Target, a DUF4440 domain-containing protein from Sphingomonadales: MLAEDVVIFESGGVERGRAEYASHHLEADAAFTAAVTRKLVSRTDRMQGDMAWVMSVETVSGTYRTRVINSRLIETVILRRMKGQWRIMHIHWSSATING

Starting design, an 89-residue minibinder: QSIKFSSNTRVVQLLRGGNLKLFVIKESDGEPKGLEIIYENDFTNKERVEIFEKALKYFEKNGFEAVPNFDEDAIEVLKKRIEFYKKNQ

Predicted starting complex, target first:
Amino acid sequence: MLAEDVVIFESGGVERGRAEYASHHLEADAAFTAAVTRKLVSRTDRMQGDMAWVMSVETVSGTYRTRVINSRLIETVILRRMKGQWRIMHIHWSSATING
Amino acid sequence: QSIKFSSNTRVVQLLRGGNLKLFVIKESDGEPKGLEIIYENDFTNKERVEIFEKALKYFEKNGFEAVPNFDEDAIEVLKKRIEFYKKNQ
């Protein structure tokens, strides 16, 4: 659940607010997820008061509809408790193709 | 891994790039005590059905009324995932 005023950074792009995020990220294709391998390389997570943050590195590899996918993904997620509810306040993704 | 959803559990869903994650925060006496993260890829399809059905029941019980178009999409994503994994066991 994203906060109304969430800020999302992705590969040099910025999305502000739930409506802008939803227009770009409405549904996952479960078939795509089943066709690729995702591996968590590392994760740091902390929680203090009404805040939590998670920083992670993952890899995604596989072939989907003839596309070869081999990428490293870096993600930061910041969550905040507001009015008794935890919501995502910020996400930062970046990715790079792995040559190998 | 057995994740329990109780009245002291808070769950936040994130969907990005086909990857579904559930952030599970345990609270005690109004204080957050722990964070677990459920990564869809760590589980068999049978386990995914079990976990996601628990999450769906948690969202329904705790009054996650749709904030227009956004919370409905999250619930619908869970329902579609459950259906897919039941059919592909």

The site spanned a face of the target's sheet, where hydrophobic Val54, Leu79, Trp86 and Trp93 lay among charged Arg38, Glu58 and Glu75, along with a neighbouring helix from Leu26 to Ala34. All structures and binding effects here were computed, not measured. Each variant carried several binder mutations and was compared with the best design so far, the template.

With N19K, E40I and D73R, the modelled interface deteriorated sharply. Asn19, on the binder's second strand, had rested against target Arg38, whereas Lys19 only grazed it, possibly through charge repulsion. Loop positions 40 and 73 made little contact either way. Backbone hydrogen bonds to target Met1 and Arg38 also disappeared.

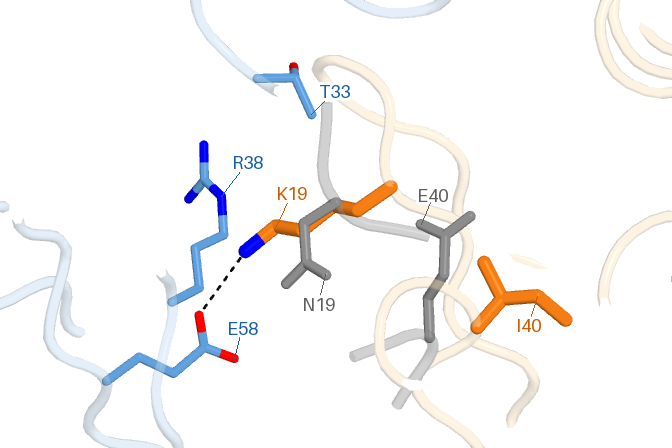
N19K and E40I near target Thr33, Arg38 and Glu58, with old side chains gray, new ones orange and target residues blue. The close-ups each come from a single predicted structure, whose polar contacts are dashed; the text counts only contacts that most of the models share.

Q13E, P32A, E40D and R81I gave a much poorer predicted binder. Glu13, on the first strand, lost the backbone hydrogen bond to target Met1, and Ile81, on the second helix, lost arginine's contact with target Ala30. Ala32 kept proline's partners, target Met47 and Trp86, while Asp40 stayed off the target.

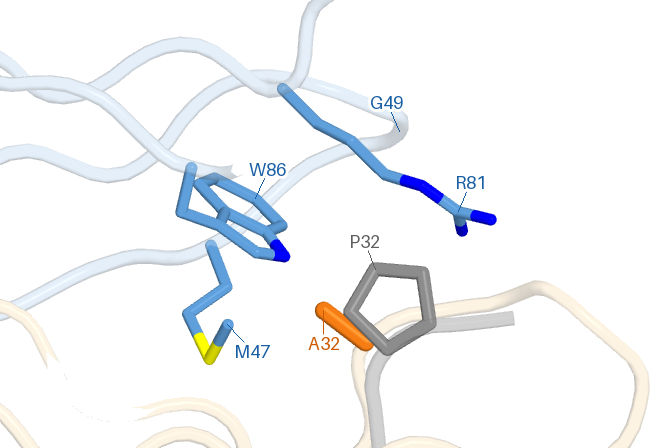
P32A beside target Met47, Arg81 and Trp86.

N19L, L35F, Y39R and D71L left the ranking essentially unchanged, and the template stood. Leu19 added target Phe32, and Phe35, on the third strand, added target Val54. Arg39 formed a salt bridge with target Glu58 but approached the like-charged Arg38, while Leu71 lost target Met1. Gains and losses may have cancelled.

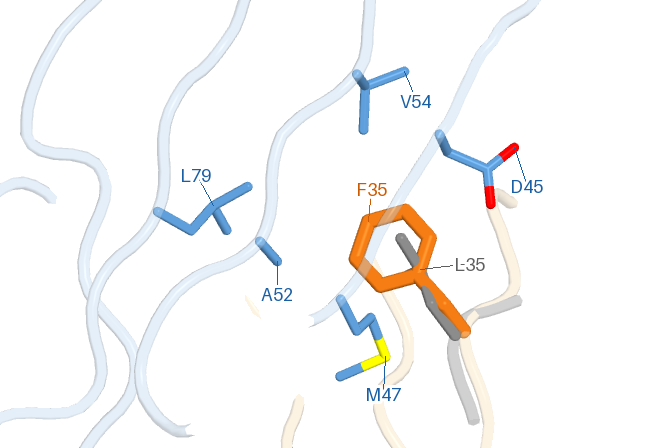
L35F among target Asp45, Met47 and Val54.

The variant with F23W, L35I, N41Q and V77L ranked far lower. Trp23 met the same target residues as phenylalanine (Val54, Val77 and Leu79), Gln41 stayed against target Arg38, and Leu77 gained target Leu26. However, Ile35 lost target Asp45, and binder Arg10 and Val12 shed contacts, perhaps because the bulkier indole displaced the first strand.

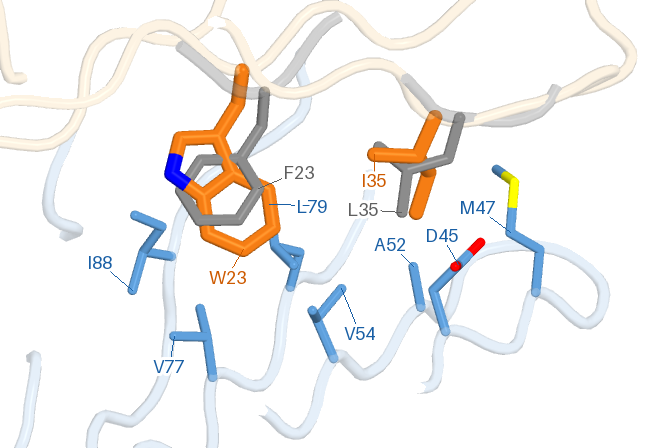
F23W and L35I with target Asp45, Met47, Val54, Val77 and Leu79.

R16W, I25W, F64W and F70Y were predicted to bind far more weakly, and the complex could not be modelled reliably. In the template, Arg16 paired with target Glu10, Ile25 lay against target Trp86, and Phe64 and Phe70 touched target Met1. Crowding by the large rings was plausible, but no single mutation could be blamed.

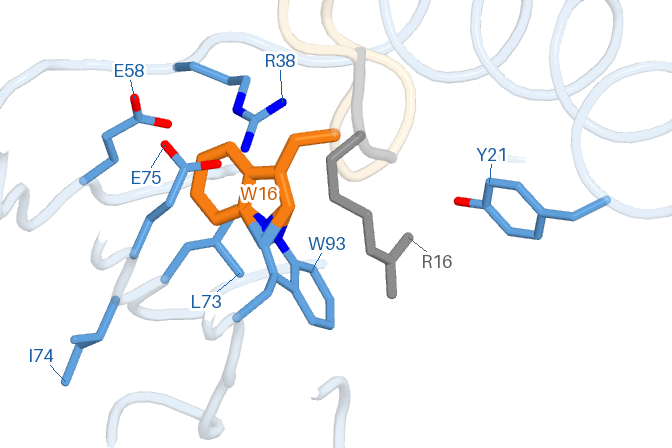
R16W near target Arg38, Glu75 and Trp93.

With R16S, G17F and E65Q, the modelled interface improved, and this variant became the template. Ser16, ending the first strand, traded the salt bridge with target Glu10 for hydrogen bonds to target Glu75, Trp93 and Arg38. Phe17, in the following loop, kept glycine's backbone bond to Arg38 and laid a ring against target Leu73 and Trp93, probably burying hydrophobic surface that glycine could not cover. Gln65 only brushed the target. Their separate contributions were not resolved.

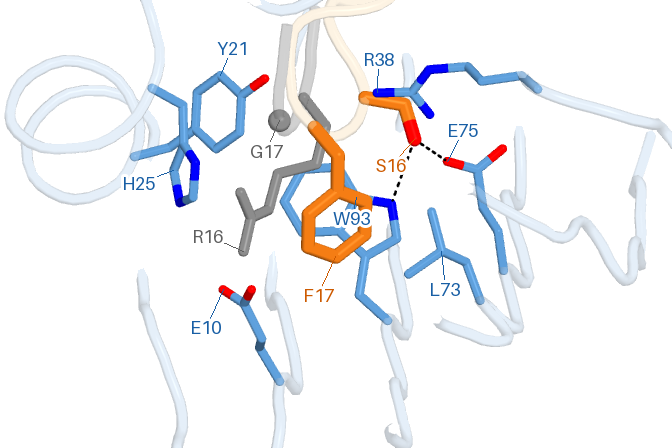
R16S and G17F with target Glu10, Arg38, Leu73, Glu75 and Trp93.

F17Y, Q65I and R81I ranked far below the new template and yielded no dependable complex. Tyr17 added a hydroxyl to the ring beside target Leu73 and Trp93, which might have been costly to bury. Yet the variant also removed the arginine that met target Ala30 and made the peripheral position 65 hydrophobic, so the cause remained open.

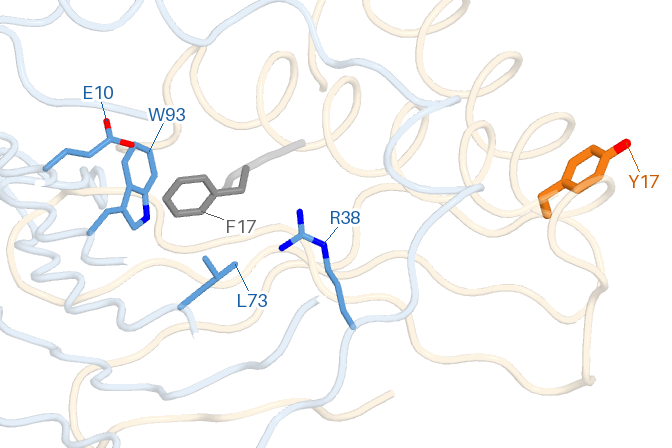
F17Y, laid onto the template's pose, near target Leu73 and Trp93.

Combining K21R, F23Q, N41E and F70I produced a far poorer predicted binder whose placement was uncertain. On the second strand, Lys21 had bridged target Glu58 and Glu75, and Phe23 had covered target Val54, Val77 and Leu79, a patch that would seem ill suited to polar glutamine. Loop residues Asn41 and Phe70 also had partners to lose, including target Arg38 and Tyr21, respectively.

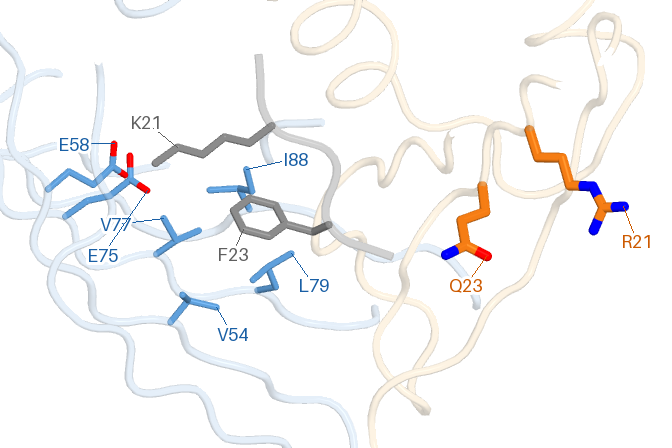
F23Q and K21R, laid onto the template's pose, with target Val54, Glu58, Glu75, Val77 and Leu79.

After L15M, S16F, F17H and L35F, predicted binding was about level, so none was carried forward. Phe16 exchanged serine's hydrogen bonds for contacts with target Ile8, His25 and Ile91, while His17 left target Leu73 and hydrogen-bonded to target Glu10. Met15 lost target Leu26, and Phe35 reached target Met47, Ala52 and Val54. The region around target Trp93 apparently accepted more than one arrangement of polar and aromatic groups.

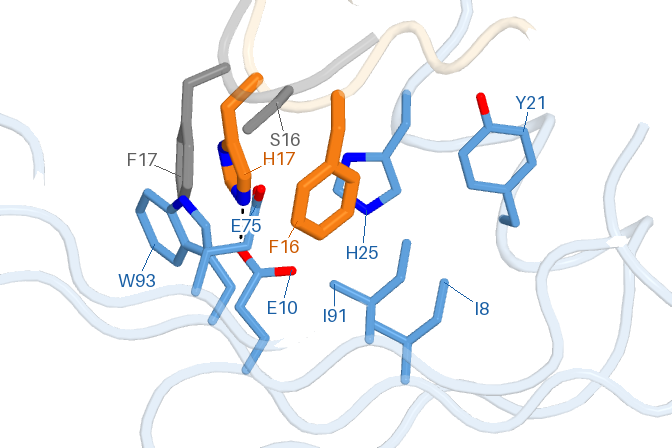
S16F and F17H among target Ile8, Glu10, His25, Ile91 and Trp93.

R10K, E27T, Q65R and D71N made the modelled interface deteriorate badly, leaving no trustworthy pose. Binder Glu27, on the second strand, had formed a salt bridge with target Arg81 and a hydrogen bond with target Trp86, against which binder Arg10 also rested. Short, neutral threonine could not replace that ion pair, a possible cause. Positions 65 and 71 had been marginal.

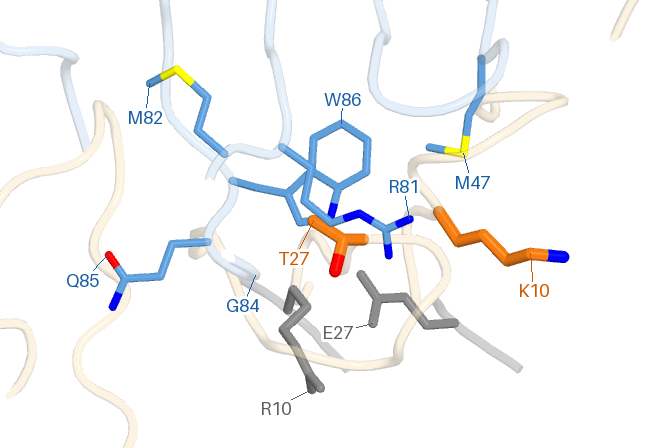
E27T and R10K, laid onto the template's pose, beside target Arg81 and Trp86.

V12L, G18N and R81L were predicted to bind much more weakly. Leu12, on the first strand, swapped target Ile88 for Arg87, and Leu81 moved from target Ala30 to Ala28. Asn18 contacted target Phe32 and Arg38 but lost glycine's backbone bond to target Thr33, suggesting that this loop fitted best without a side chain there.

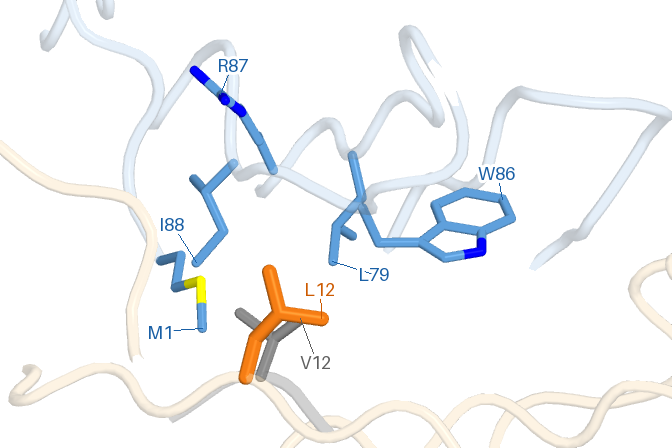
V12L among target Met1, Leu79, Trp86, Arg87 and Ile88.

A large drop in rank followed S16V, I37E, F64M and Q65N. Val16 still touched target Trp93 but lost serine's hydrogen bonds. Glu37, on the third strand, gained a salt bridge with target Arg43, yet gave up target Val54 and sat near the negative target Glu75, which may have outweighed the new pair. Met64 and Asn65 made no lasting contact.

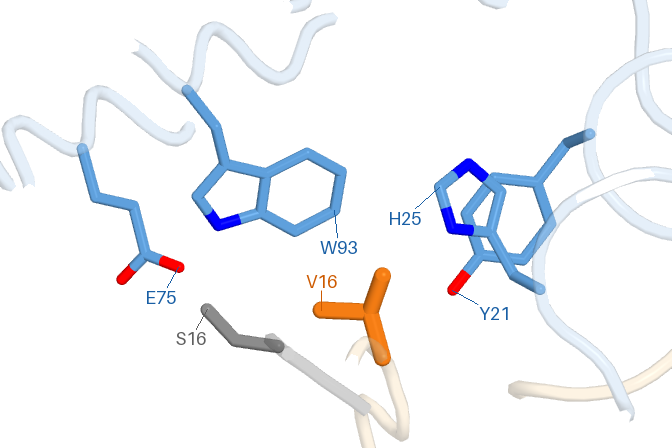
S16V near target Glu75 and Trp93.

L35A, Y39A and F64N also made a much poorer predicted binder. The alanines largely withdrew the third strand's contacts with target Asp45, Leu40 and Arg43, including tyrosine's hydrogen bond to Arg43. Methyl groups were presumably too short to reach the sheet. Asn64 only skimmed target Gln85.

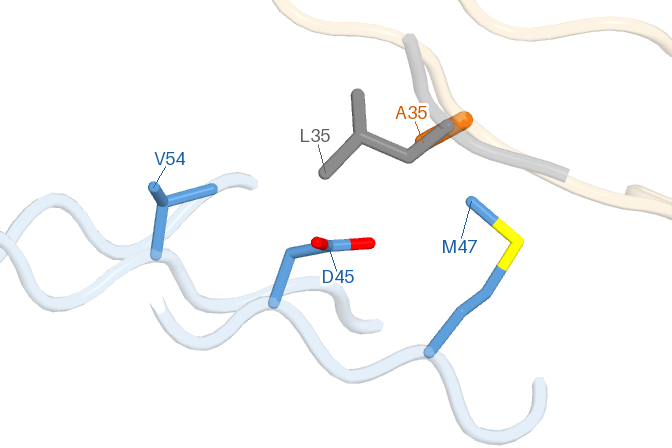
L35A facing target Asp45, Met47 and Val54.

The variant with N19Q, D71S, K79R and K80F was predicted to bind more tightly and replaced the template. Lys80, on the second helix, had made no persistent contact in the preceding template, whereas Phe80 lay against target Leu26, Glu27 and Ala30. That added hydrophobic burial was a likely contributor, though it was not tested alone. Gln19 kept asparagine's contact with target Arg38, and Ser71 and Arg79 stayed clear of the target. Meanwhile, Ser16 left target Trp93 and gained a hydrogen bond to Arg38, as Phe17 lost its own.

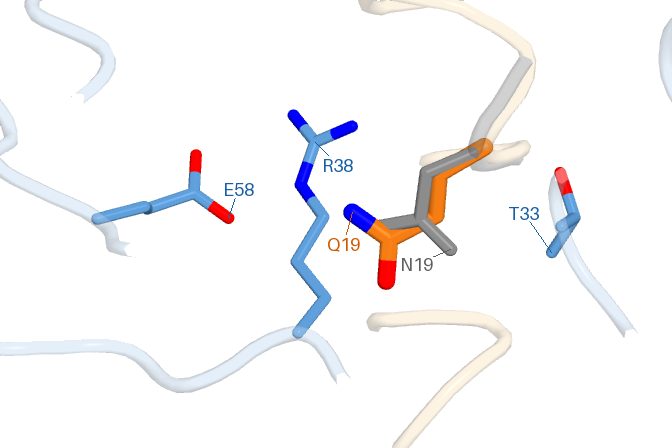
N19Q with target Thr33, Arg38 and Glu58.

Against this template, Q13H, L14V, F17I and V67A ranked far lower. On the first strand, the shorter Val14 lost target Ile88, although His13 picked it up. Ile17 retained target Leu73 and Trp93, Ala67 gained target Met1, and Ser16 lost a hydrogen bond to target Arg38. These modest shifts did not explain so large a drop.

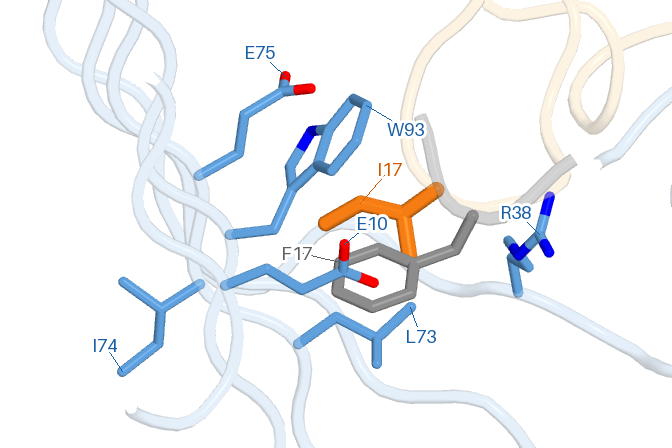
F17I near target Arg38, Leu73 and Trp93.

With Q19M, F64L, S71K and R81Y, the modelled interface deteriorated. Met19 added target Thr33 to its Arg38 contact, Tyr81 kept target Ala30, and positions 64 and 71 remained unengaged. Binder Glu76 lost target Leu26, but the contacts offered no clear reason for the decline.

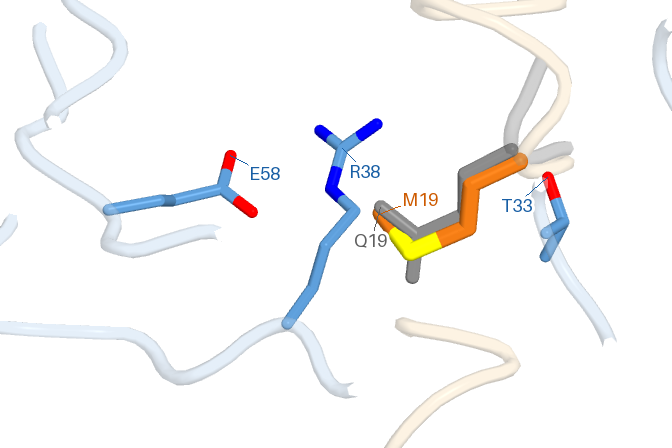
Q19M beside target Thr33, Arg38 and Glu58.

V24I, G34S and N69G made no appreciable difference to predicted binding and were not kept. Strand positions 24 and 34 and loop position 69 touched the target faintly or not at all, before and after, which probably explained the tolerance.

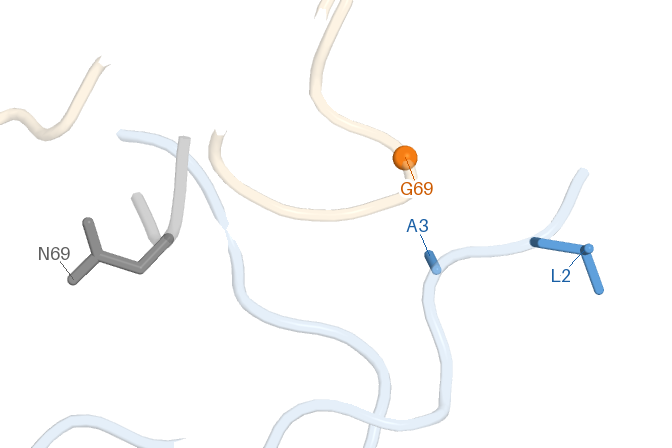
N69G near target Leu2 and Ala3, with the old binder laid onto the new pose.

L15A, F17E, N69Y and R81S were predicted to bind far more weakly. Glu17 lost the ring's contact with target Trp93 and brought a negative charge close to target Glu10, a likely repulsion. Ser81 scarcely reached target Ala30, and Ala15, like the leucine before it, made only glancing contact. Tyr69 gained target Ala22, evidently without compensating.

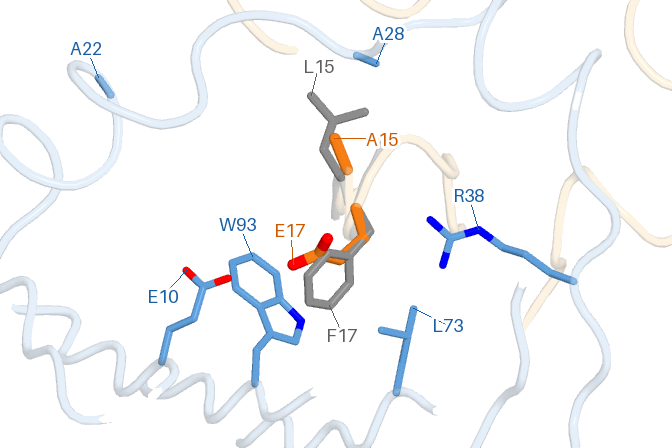
F17E and L15A with target Glu10, Ala28, Leu73 and Trp93.

The best design overall carried R16S, G17F, E65Q, N19Q, D71S, K79R and K80F. It ranked higher than the start, and its interface was predicted with confidence: QSIKFSSNTRVVQLLSFGQLKLFVIKESDGEPKGLEIIYENDFTNKERVEIFEKALKYFEKNGFQAVPNFSEDAIEVLRFRIEFYKKNQ

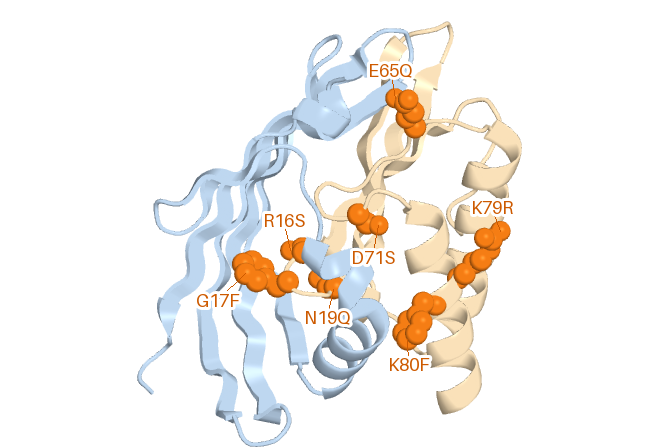
The final complex, with the target pale blue, the binder pale orange and side chains that differ from the start as orange spheres.

For this target, the predictions favored hydrophobic binder residues over the sheet: Val12 and Leu14 at target Ile88, Phe23 at target Val54, Val77 and Leu79, Ile25 at target Trp86, and Ile37 at target Val54, with sizeable side chains at binder positions 35 and 39. Both improving variants added an aromatic ring, Phe17 against target Leu73 and Trp93 and Phe80 against the target's helix. Polar support came from binder Ser16 at target Arg38 and Glu75, Lys21 at target Glu58 and Glu75, Glu27 at target Arg81, and the Gly18 backbone at target Thr33.

The predictions disfavored acidic side chains at binder positions 17 and 37, near target glutamates, as well as a polar residue at 23 and trimming 35 and 39 to alanine. Every variant that introduced tryptophan or replaced binder Arg81 also ranked lower. Because mutations always came in groups, these preferences remained inferences.